# Designing a nanobody against molybdenum cofactor guanylyltransferase

The target is molybdenum cofactor guanylyltransferase from Rhodobacterales.

Target sequence: MTAPWVMILAGGGSRRMGGTDKALLPLAGHPLIAHVRDRIEPQAGAVAVNTNTLGGLAGIDLPCHPDTLPDRPGPLAGILTAIRWARELGDQPFVITVPADAPFLPGDLIPRLMLAADDPAHHAALAASGGRLHPVCGLWPTALADDLDRAIRGGTRRVTDWTTAIDARTANFPATDPDPFYNVNTPEDLTRAAAYLDGTT

Starting nanobody: QVQLAETGGGLVQPGGARTLSCAASESIFSFNILGWYRQAPGKPRELVAEINTEGITRYGDSLKGRFTISRDNAANTVNLQMNNLAPEDTALYYCNAKRITRRVSLSYWGQGTQVTVSS

Every structure and binding outcome here is computed rather than measured, and is best read as an informed guess.

## Trial 1

What happens when the starting nanobody takes R58K in CDR2 and L106E in CDR3?

Predicted binding is much weaker, so the starting sequence remains the working design. K58 keeps the arginine's salt bridge to target D38 and stays near the like-charged target R37. L106 rests against target A46, whereas E106 only grazes target G45 and A46. A charge beside this nonpolar patch is the likelier cause, though the pair does not isolate it.

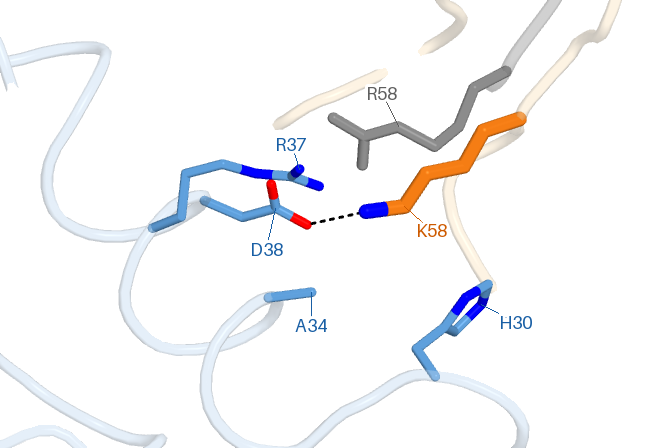
R58K near target H30, A34, R37 and D38, with the old side chain gray, the new one orange and target residues blue. These views use one predicted model apiece and draw its polar contacts as dashes; the discussion ignores those that don't recur across predictions.

## Trial 2

How does S107G, which removes a CDR3 side chain, affect the design?

It is predicted to be tolerated, with no real gain, and is not kept. The serine makes slight contact with target G45, while the glycine forms a backbone-to-backbone hydrogen bond with it. Glycine's extra flexibility may offset the new bond.

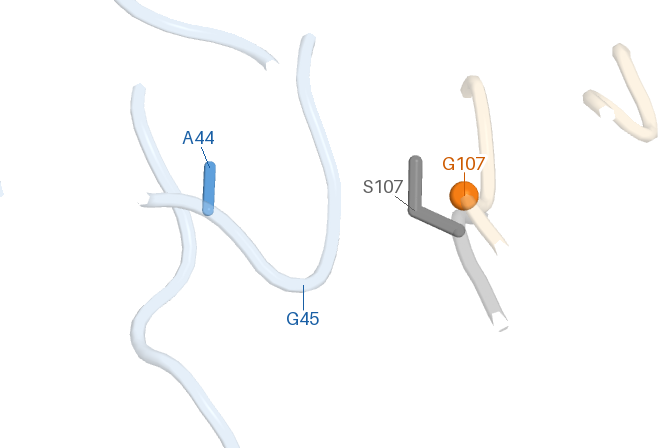
S107G beside target A44 and G45.

## Trial 3

What follows from making CDR3 more polar with I100S and V104D?

The pair is predicted to be severely damaging and is dropped. In the working design, I100 lies against target D61, and V104 nestles among target W5, A46 and W85. The variant cannot be placed reliably on the target. Burying aspartate between tryptophans would plausibly be costly, but shortening I100 may also contribute.

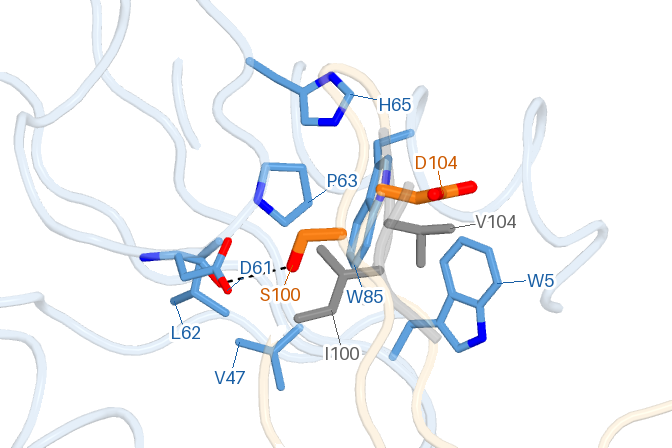
V104D and I100S, with target residues including W5, D61 and W85.

## Trial 4

What does K98H, also in CDR3, do?

It makes predicted binding far weaker, so K98 stays. The lysine lies along target E41 and forms a salt bridge with it, while the histidine variant has no dependable bound arrangement. Histidine is shorter and mostly uncharged at neutral pH, so it probably cannot replace that pairing.

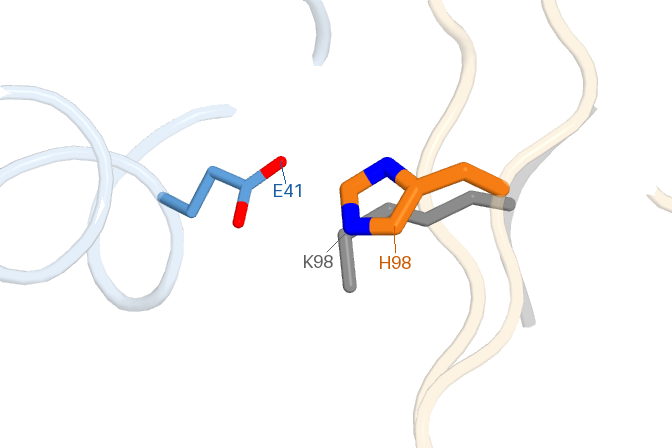
K98H next to target E41.

## Trial 5

How does the design respond to an aromatic ring in CDR2, through R58Y?

Predicted binding falls sharply, and the mutation is discarded. R58 forms a salt bridge with D38 on a target helix, despite the positive target R37 nearby. With tyrosine, the nanobody's placement becomes uncertain. Losing the charge that complements target D38 is a reasonable explanation.

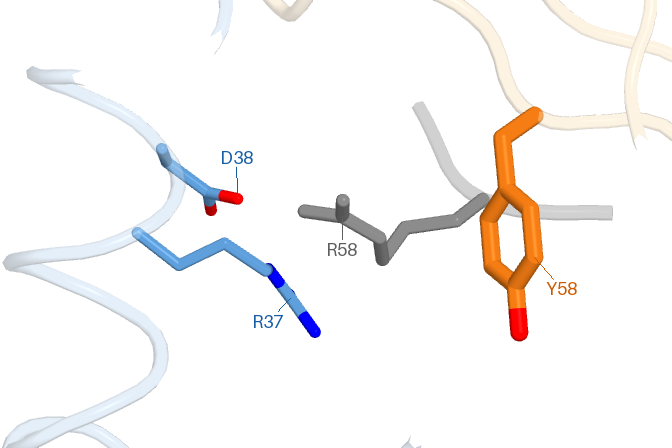
R58Y beside target R37 and D38.

## Trial 6

What is the effect of removing a CDR3 charge with R102N?

Predicted binding is essentially unchanged, and the working design keeps R102. The arginine only brushes target P63 and C64, and the asparagine brushes P63 alone. This position appears to contribute little to the interface.

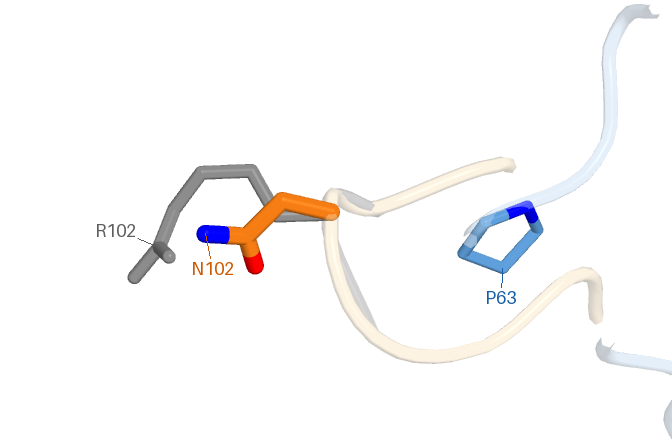
R102N near target P63.

## Trial 7

What happens when R58K is paired with L106P?

The combination is predicted to be highly damaging and is set aside. No reliable complex emerges to show what becomes of R58's salt bridge to target D38 or L106's contact with target A46. Proline could distort the neighboring backbone, where binder S105 hydrogen-bonds to the target strand at V47. As in trial 1, the effect of R58K cannot be separated out.

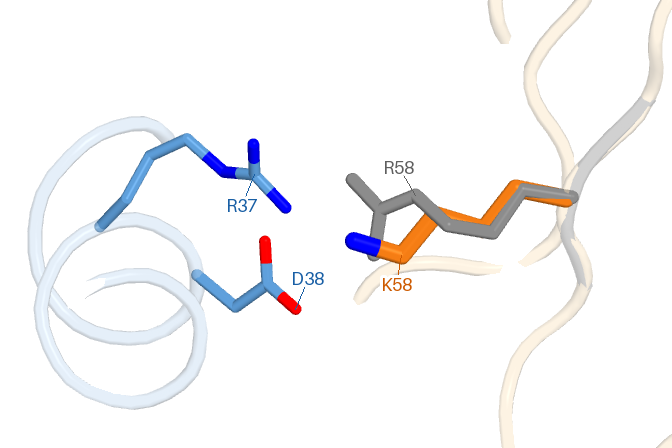
R58K near target R37 and D38, with the variant laid onto the earlier design's pose.

## Trial 8

How does the smaller, more polar side chain of I56T fare in CDR2?

Predicted binding is stronger, and I56T joins the working design. Neither isoleucine nor threonine touches the target consistently. The one new contact puts binder E50 near target D38, a meeting of like charges that should not help. The contacts do not explain this gain.

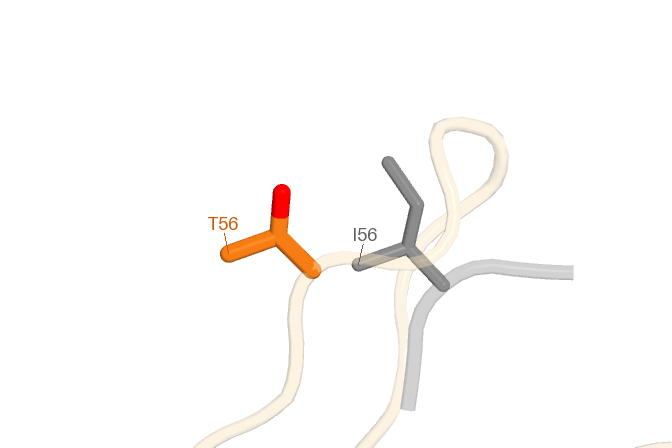
I56T, with no target residue close enough to be drawn.

## Trial 9

With T56 in place, what does R58Y do?

It again gives much weaker predicted binding and is rejected. The tyrosine retains contact with target H30 and lies against target D38, but a hydrogen bond replaces the salt bridge. Among other shifts, binder E50 loses its salt bridge to target R37 and sits near target E41 instead of D38. Both R58Y trials suggest that a neutral ring is a poor substitute for the positive charge.

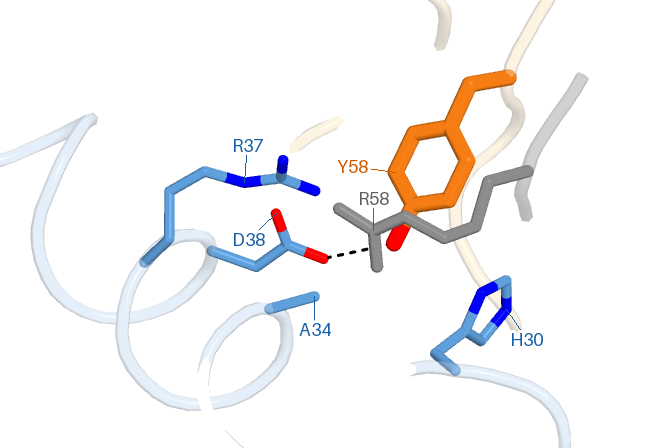
R58Y among target H30, A34, R37 and D38.

## Trial 10

What comes of combining K98H and V104R in CDR3?

A large loss of binding is predicted, and neither mutation is kept. Beforehand, K98 contacts target E41 and V104 contacts target W5 and W85; afterward, the model settles on no trustworthy placement. K98H alone is very damaging to predicted binding in trial 4, so any added cost of a long, charged arginine beside the tryptophans remains unknown.

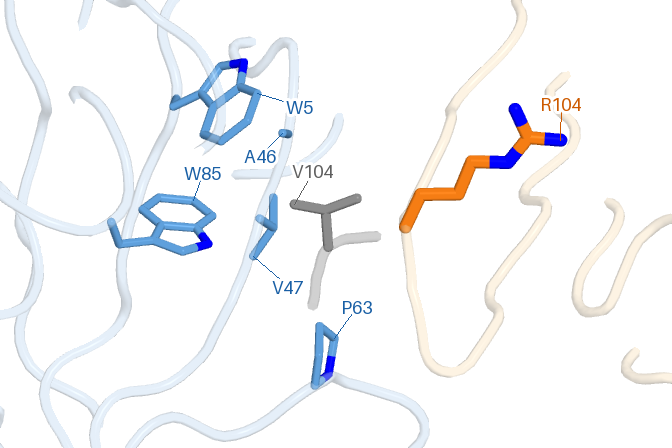
V104R near target W5, A46 and W85, with the variant laid onto the earlier design's pose.

## Trial 11

How do R103Y and S105T act together in CDR3?

They greatly weaken predicted binding, leaving the working design as it is. Y103 preserves the arginine's backbone hydrogen bonding with target H65 and W85 and its packing against target H65 and L89. T105 keeps the backbone bond to target V47 but loses serine's close fit against it, while binder V104 gains contact with target A46. Threonine's extra methyl group may fit poorly, but these small changes do not account for so large a loss.

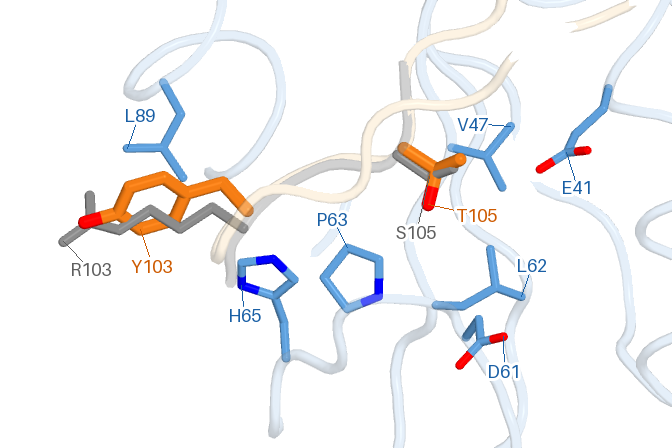
R103Y and S105T, with target residues including E41, V47, H65 and L89.

## Trial 12

What does R103T do on its own?

It is predicted to be advantageous and is carried forward with I56T. Threonine keeps the backbone hydrogen bonding with target H65 and W85 and still rests on target L89. Packing against target H65 goes, while binder V104 gains contact with target A46. Arginine's length and charge seem unnecessary here, although the source of the gain is unclear, since the same V104 contact appears in trial 11.

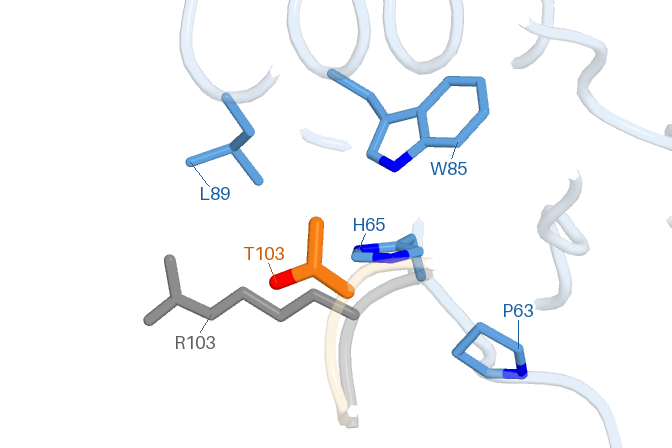
R103T beside target P63, H65, W85 and L89.

## Trial 13

What results from I33L in CDR1 together with S105T in CDR3?

Predicted binding is far weaker, and both are dropped. I33 sits against target D61, which leucine hardly reaches. T105 holds the backbone bond to target V47 but lacks the hydrogen bond that S105 now makes to target E41. S105T is common to this loss and that of trial 11, which makes it suspect, but it is never tested alone.

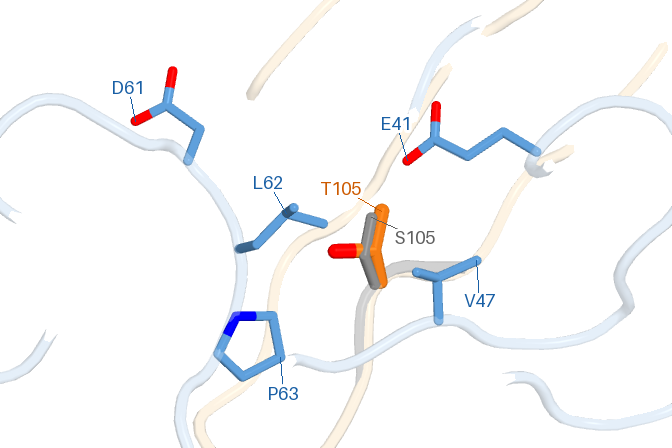
S105T with target E41, V47, D61, L62 and P63.

## Trial 14

How does I33Y, a larger side chain in CDR1, fare?

The mutation is predicted to be damaging, so I33 remains. Tyrosine exchanges packing against target D61 for a hydrogen bond to it. Binder T103 gains contact with target H65, and binder S107 gains a backbone bond to target G45. However, binder L47, E50 and R58 lose their respective contacts with target D38, R37 and H30. Those losses, including the E50 salt bridge, may outweigh the gains.

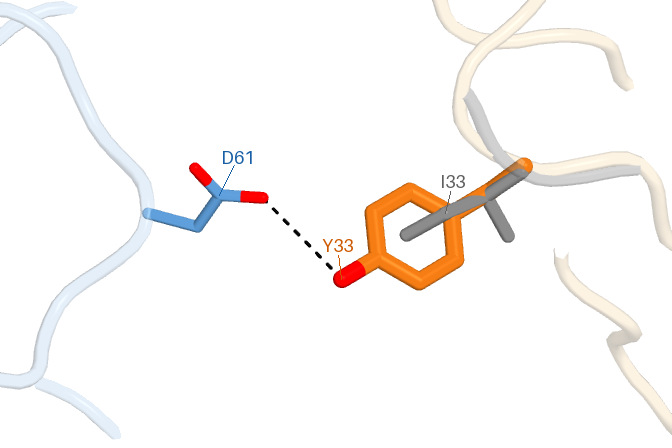
I33Y beside target D61, with the old binder laid onto the new pose.

## Trial 15

What happens when R58K is combined with S107Y?

The pair is predicted to be tolerated but offers no clear advantage, and is not adopted. Where S107 only skims the target, Y107 lies against target E41, A44, G45 and V47, with a hydrogen bond to E41 and a backbone bond to G45. K58 keeps the salt bridge to target D38 but leaves target H30. Other contacts come and go, and binder E50 loses its bridge to target R37. Gains and losses may cancel; at least in this company, lysine is acceptable at position 58.

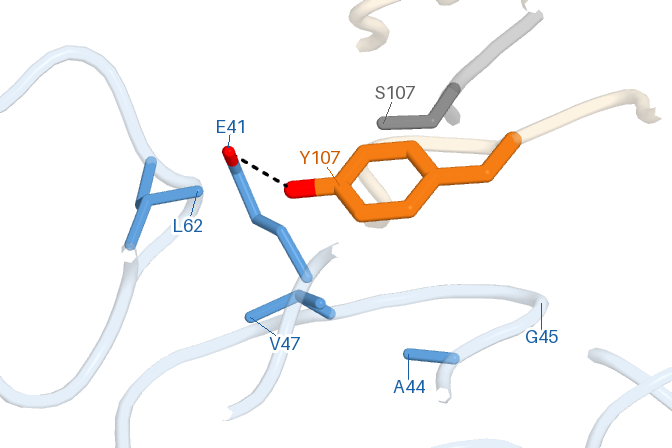
S107Y among target E41, A44, G45, V47 and L62.

## Trial 16

What does a negative charge in CDR1, from I33E, do?

It weakens predicted binding and is not kept. The glutamate gains a salt bridge to target R37, but replaces isoleucine's packing against target D61 with a close approach of two negative charges. That repulsion and the lost packing probably cost more than the bridge returns.

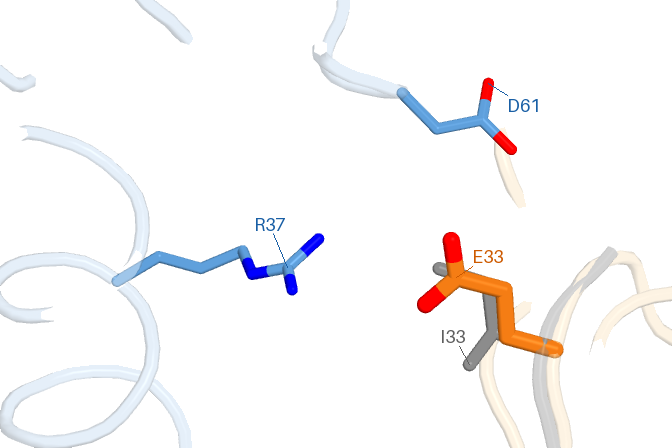
I33E with target R37 and D61.

## Trial 17

How does the design respond to I33Y together with S107L?

Predicted binding is stronger, and both mutations enter the working design. Y33 again hydrogen-bonds to target D61, with the same losses elsewhere as in trial 14. L107 turns serine's glancing contact into packing against target E41, A44, G45 and A46, alongside a backbone bond to G45. Binder framework residues R45 and W109 gain hydrogen bonds to the backbone of target P42 and A44, respectively. Because this variant differs from that of trial 14 only by S107L, leucine earns the credit in this setting, probably by covering surface that serine leaves open.

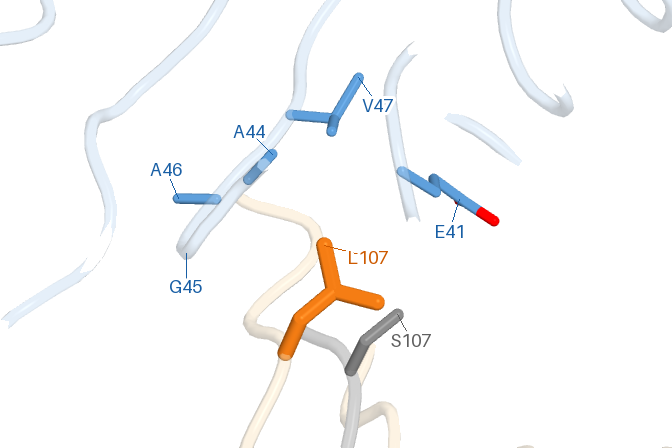
S107L among target E41, A44, G45, A46 and V47.

## The resulting design

The best design overall carries I33Y, I56T, R103T and S107L. Its predicted binding is much stronger than that of the starting nanobody, and its interface is modelled with confidence.

Final sequence: QVQLAETGGGLVQPGGARTLSCAASESIFSFNYLGWYRQAPGKPRELVAEINTEGTTRYGDSLKGRFTISRDNAANTVNLQMNNLAPEDTALYYCNAKRITRTVSLLYWGQGTQVTVSS

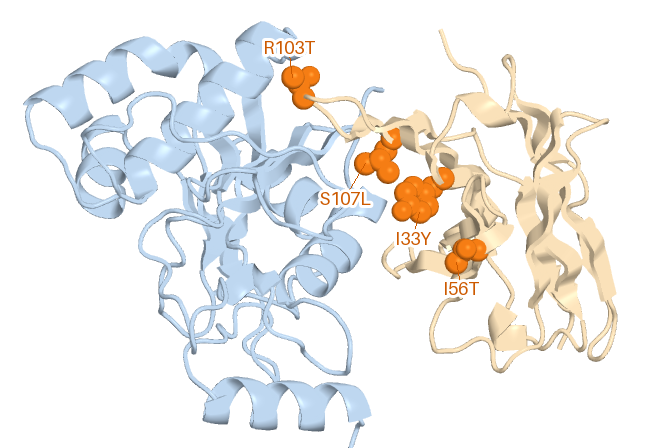
The whole final complex, with the target pale blue, the binder pale orange and the side chains that differ from the start as orange spheres.

## What this target wants from a binder

The predictions favor a CDR3 that pairs its backbone with target G45 and V47 and covers the nearby surface with nonpolar side chains. Binder V104 sits against target W5 and W85, and leucine is the best residue tried at binder position 107. Threonine is preferred to arginine at 103, where the hydrogen bonding involves backbone, and to isoleucine at 56, for unexplained reasons. Binder framework residues Y37, R45 and W109 gather around target P42, though none is varied.

The predictions also favor positive side chains at binder positions 58 and 98, opposite target D38 and E41, and disfavor R58Y and K98H. At binder position 33, neither glutamate nor tyrosine alone matches isoleucine, so a new polar bond is no guarantee of a gain. With less certainty, because the evidence comes from paired mutations, they argue against serine at 100, a charge at 104, threonine at 105, and glutamate or proline at 106.